Researcher: This site on the CENP-V/GFA domain-containing protein mixes greasy methionines and a phenylalanine with charged and polar side chains. How does a minibinder cover the former while accommodating the latter?

Target: MDEIALPLEGTCRCGATRFRITAAPMMTAACHCTGCQRMSSSAFSLTAMVQAEGFELLQGEPVLGGLRNPELQHSFCPACLTWMFTRLPEHGMVNVRPTMFDDLSWFSPFIETWTKTKLPWAQTGATHGFEEFPPMERFGELMADYAQRRG

Starting binder: GKEKDILKAKYFDIMYYMYKMLKAYLNGDEKEYKKAEKKLDKAFEKVGDLAEELKKSVKIDKEKKTQSMTVEGKVFEVDVNKPYSFFRQLAKL

Modeller: It lays helices 1 and 4 against the site. Every structure and outcome here is computed by prediction, not measured. Swaps are always in the binder, and each trial is compared with the incumbent, the best design so far.

Researcher: In helix 1, A9 rests on target M143 and A144, and F12 on M136, F139 and M143. Would A9E+F12I make the complex more or less stable?

Modeller: Far less stable, by prediction, with no reliable pose. Burying a charge or losing the ring could each be responsible.

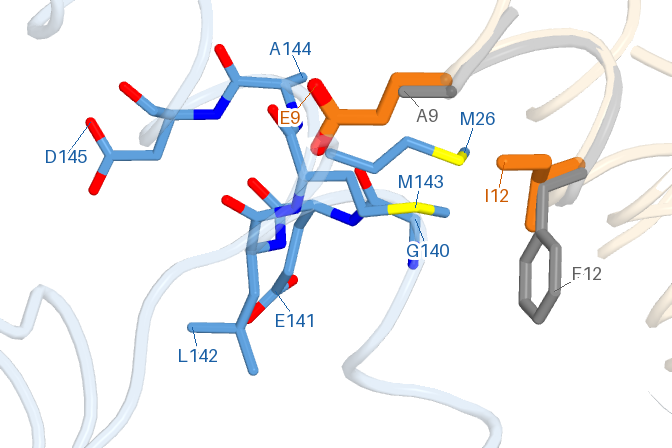
A9E+F12I laid onto the earlier pose near target M143 and A144, with old side chains gray, new ones orange and target residues blue. In every panel, a dashed line is a polar contact in that particular model; the text follows the consensus of the predictions, so the two can differ.

Researcher: Y17 grazes target E137. True or false: Y17R binds about as well as the incumbent?

Modeller: False; it is predicted to bind worse. Its placement is uncertain, and that marginal contact doesn't explain the loss.

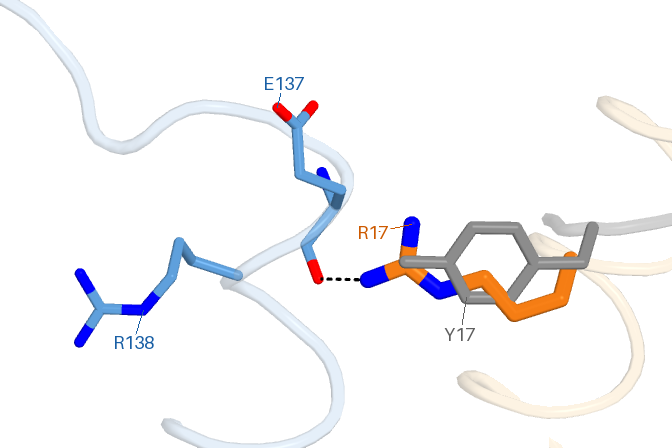
Y17R beside target E137 and R138.

Researcher: In helix 4, F87 contacts target H91, M93, F139 and M143, and its backbone hydrogen-bonds to Q51. Is F87L affinity-enhancing, affinity-reducing or neutral?

Modeller: Affinity-reducing in the model, without a dependable pose. Branched leucine may fit this hydrophobic patch poorly.

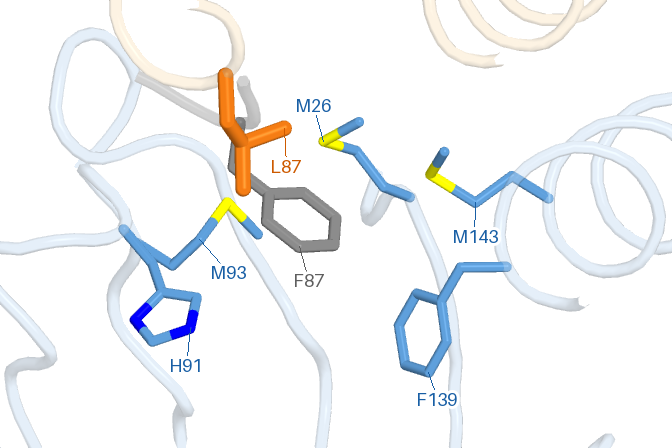
F87L among target H91, M93, F139 and M143.

Researcher: Nearby, A91 lies against target E53. Would F87M+A91G bind weaker or stronger?

Modeller: Stronger, the prediction says, so it becomes the incumbent. M87 keeps the contact with target H91, and G91 skims Q51 and E53. Methionine's flexibility or the missing methyl may ease the fit, but the swaps aren't separated.

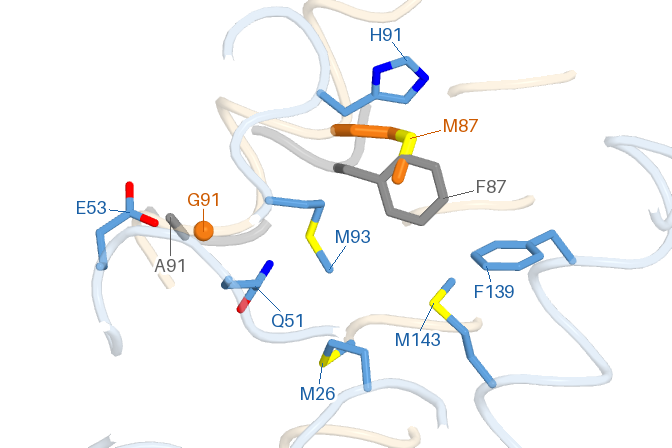
F87M+A91G near target Q51, E53, H91 and M93.

Researcher: D13 touches target G140. R88 lies on G92 and hydrogen-bonds to the backbone of E90 and H91. What does D13E+R88E do to stability?

Modeller: Predicted stability falls. E13 only brushes target E141, and E88 keeps G92 but loses the hydrogen bonds. Both put acids near target glutamates, so repulsion may contribute.

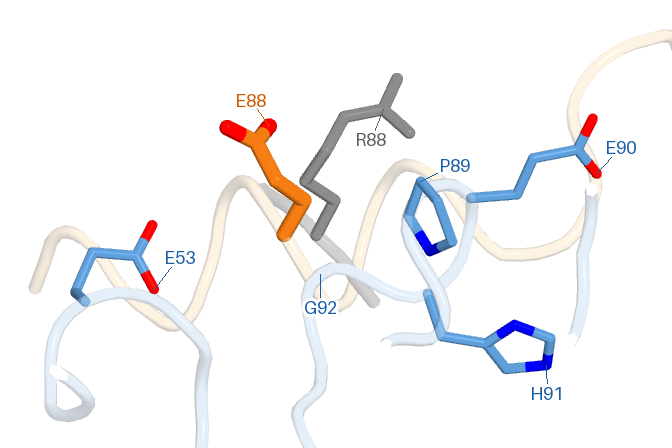
R88E beside target E90, H91 and G92.

Researcher: I6 sits against target A147 and Q148, and M87 against H91. Is it true that I6K+M87L binds about like the incumbent?

Modeller: No, modelled binding is worse. K6 adds a hydrogen bond to target Q148 and L87 adds contact with M93, so the contacts don't explain it, though leucine at 87 has disappointed before.

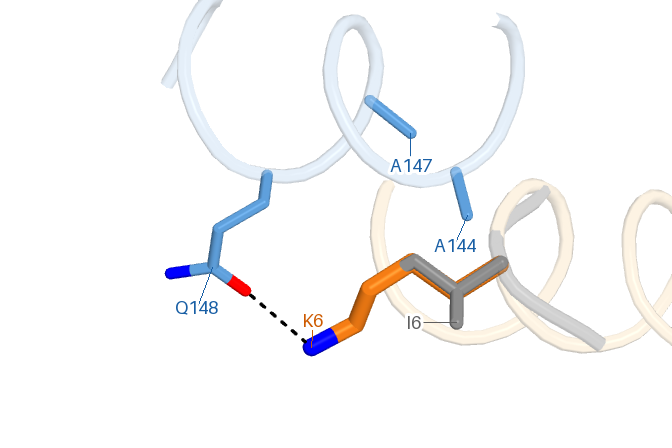
I6K beside target A144, A147 and Q148.

Researcher: A9 meets target M143 and A144, F12 spans M136, F139, G140 and M143, and G91 skims Q51 and E53. How would you classify A9L+F12M+G91N?

Modeller: Sharply affinity-reducing, as computed, with no trustworthy pose. Leucine may crowd the target helix, though either other swap could also hurt.

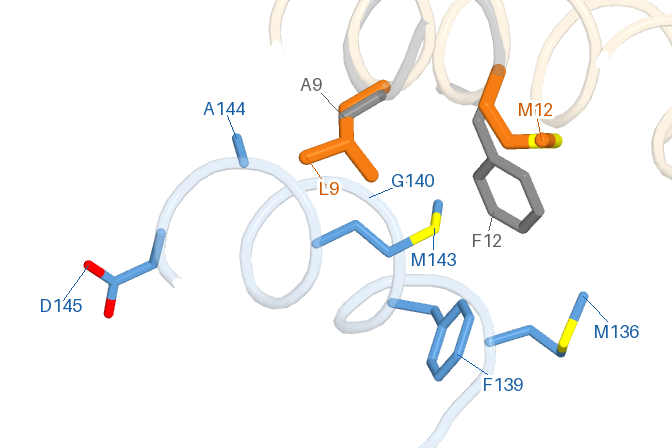
A9L+F12M laid onto the earlier pose near target F139, M143 and A144.

Researcher: K2 lies along target A147 and Q148, hydrogen-bonding to the latter's backbone, while Y16 covers M136 and E137. Is K2I+Y16R weaker or stronger?

Modeller: Much weaker, by prediction, and its position is unresolved. Isoleucine's side chain cannot donate a hydrogen bond, and arginine may cover methionine less well than a ring does.

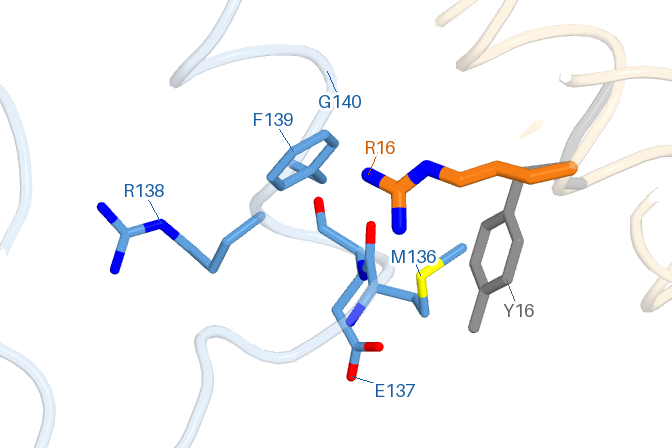
Y16R laid onto the earlier pose near target M136 and E137.

Researcher: D5 forms a salt bridge with target R150, and F12 covers the patch around F139. Is the complex more or less stable with D5N+F12D?

Modeller: Far less stable in the model, which finds no convincing pose. Removing the salt bridge and pressing an acid onto hydrophobic surface are both plausible costs.

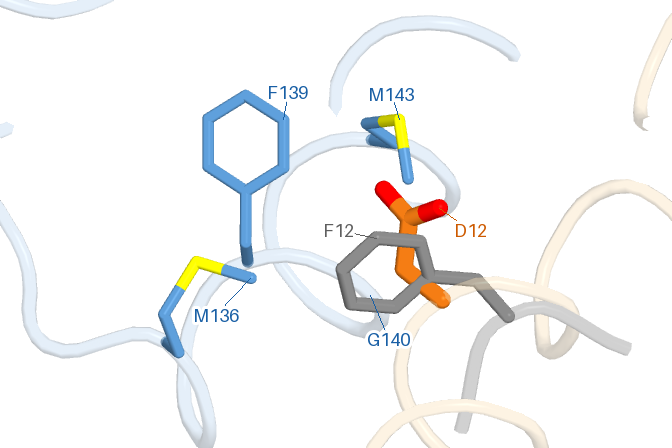
F12D laid onto the earlier pose near target M136, F139 and M143.

Researcher: K2 holds target A147 and Q148, M87 touches H91, and K92 grazes E53. True or false: K2S+M87F+K92M matches the incumbent?

Modeller: False; predicted binding drops. F87 regains target F139 and M143, binder F86 picks up M136, and M92 still grazes E53. S2 touches G151 instead of bonding to Q148, a loss that may outweigh the added packing.

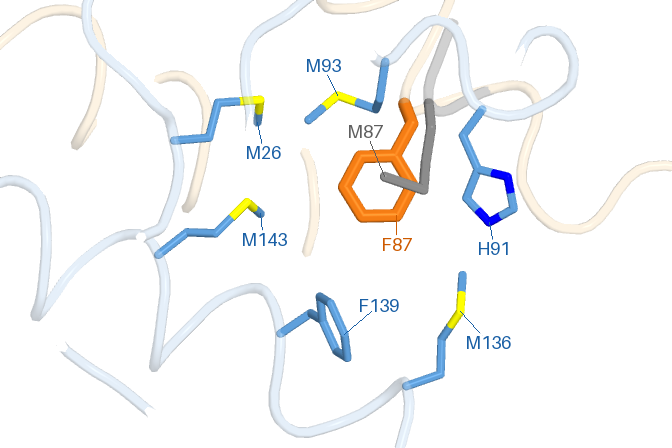
M87F among target H91, F139 and M143.

Researcher: F12 contacts target M136, F139, G140 and M143, while loop residue K82 has no steady partner. Which class does F12Y+K82Q fall into?

Modeller: Affinity-enhancing, as predicted, and both swaps carry forward. Y12 keeps all those contacts but M136, which binder F86 takes up. D5 and K8 gain target M26, while M87 leaves H91. Tyrosine preserves the ring and may reseat the helix, but Q82, still without a partner, could share the credit.

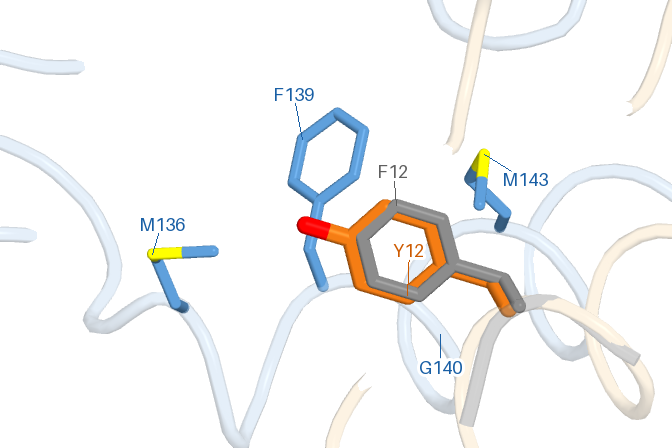
F12Y against target F139, G140 and M143.

Researcher: Y17 still just brushes target E137. On this incumbent, would Y17R bind weaker or stronger?

Modeller: Stronger this time, by prediction, so it stays. R17 also only brushes E137, while binder K8 loses M26 and D13 loses G140. Charge attraction may help, but the earlier loss shows that the effect depends on the surrounding sequence, and the contacts don't explain the reversal.

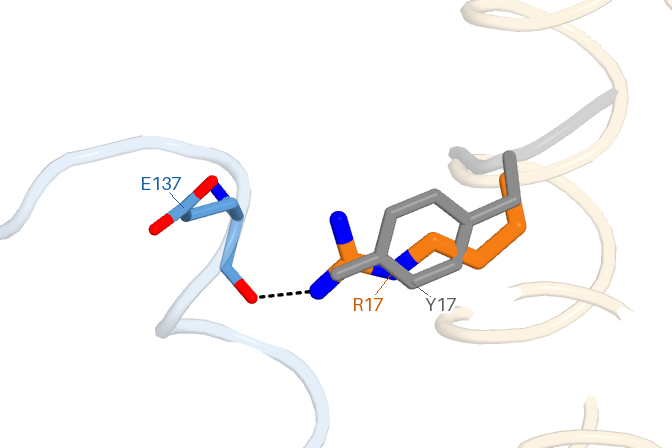
Y17R beside target E137.

Researcher: K2 bonds to target Q148, K8 to Q51, and Y12 rests on F139, G140 and M143. How stable is the complex with K2Y+K8T+Y12F?

Modeller: Far less stable, as computed, with no credible pose. Phenylalanine served at 12 earlier, so I suspect the lost lysine hydrogen bonds, though nothing isolates them.

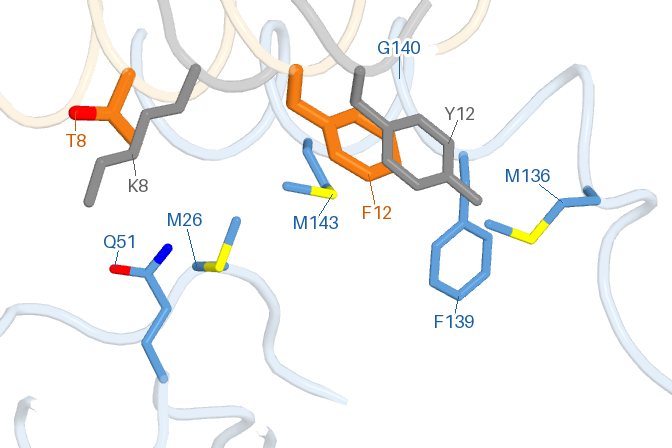
K8T+Y12F near target M26, Q51, F139 and M143.

Researcher: D5 touches target M26 and pairs with R150, Y12 covers the F139 patch, and G91 skims Q51 and E53. Does D5E+Y12F+G91A bind about equally to the incumbent?

Modeller: No, it is predicted to bind far worse and cannot be placed reliably. Glutamate's extra length may upset the salt bridge, or the reversions may undo earlier gains.

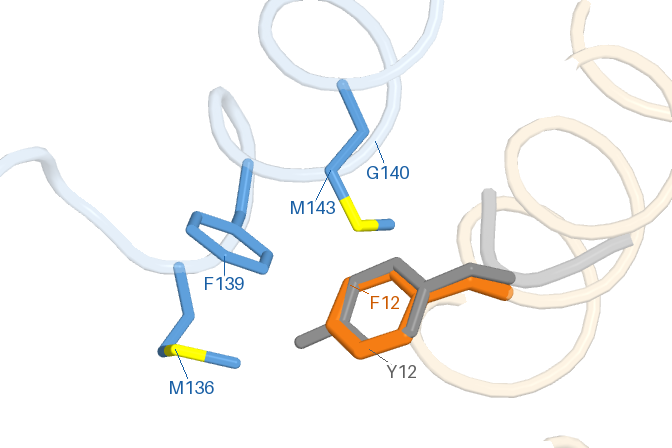
Y12F near target F139, G140 and M143.

Researcher: D41 in helix 2 and L50 in helix 3 have no steady target contact, while loop residue P83 touches target M136. How do you classify D41E+L50S+P83K?

Modeller: Affinity-enhancing in the model, making it the incumbent. None of the new residues holds the target steadily. Binder R88 gains a hydrogen bond to the backbone of P89 and K8 regains M26, while Y84 loses E90 and H91, and M87 loses packing on Q51. The benefit may be an indirect repositioning.

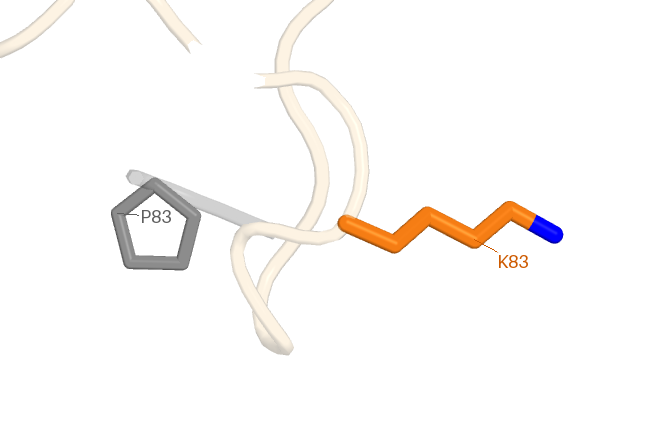
P83K with the old binder laid onto the new pose, and no target residue close enough to draw.

Researcher: A9 still sits on target M143 and A144. Is A9I weaker or stronger?

Modeller: Far weaker, by prediction, with no reliable pose. This swap stands alone and suggests there is little room here, which also fits the results with glutamate and leucine.

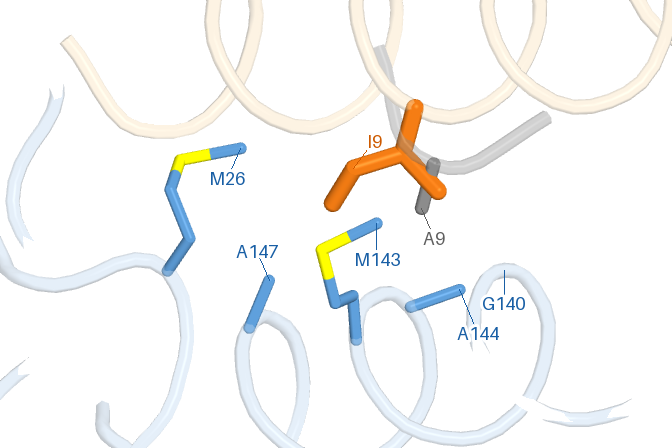
A9I beside target G140, M143 and A144.

Researcher: Which design comes out best?

Modeller: The one carrying F12Y+Y17R+D41E+L50S+K82Q+P83K+F87M+A91G. It is predicted to be far better than the start, with a confidently modelled interface.

Final binder: GKEKDILKAKYYDIMYRMYKMLKAYLNGDEKEYKKAEKKLEKAFEKVGDSAEELKKSVKIDKEKKTQSMTVEGKVFEVDVNQKYSFMRQLGKL

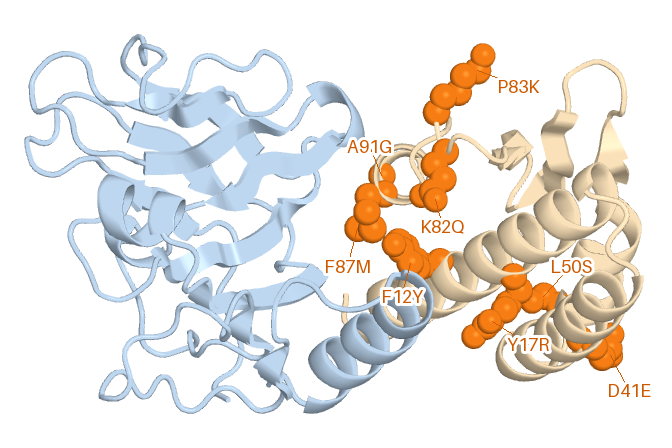
The final complex, with the target pale blue, the binder pale orange and side chains that differ from the start as orange spheres.

Researcher: So what does this target want?

Modeller: The predictions favor a small alanine at binder position 9 against target M143 and A144, and an aromatic at 12, with tyrosine in the best design, over F139, G140 and M143. At 87 they favor flexible methionine, alongside G91, ultimately reaching target M26, M93 and M143. Binder Y16 and F86 cover M136, and I6 covers A147 and Q148.

Around that core, they favor keeping binder K2 for target Q148, D5 for R150, K8 for Q51, and R88 for the backbone of the P89 to H91 stretch, though these were only changed in combination.

They disfavor bulk at 9 and leucine at 87 and, less certainly, losing the ring at 12 or placing an acid at 88.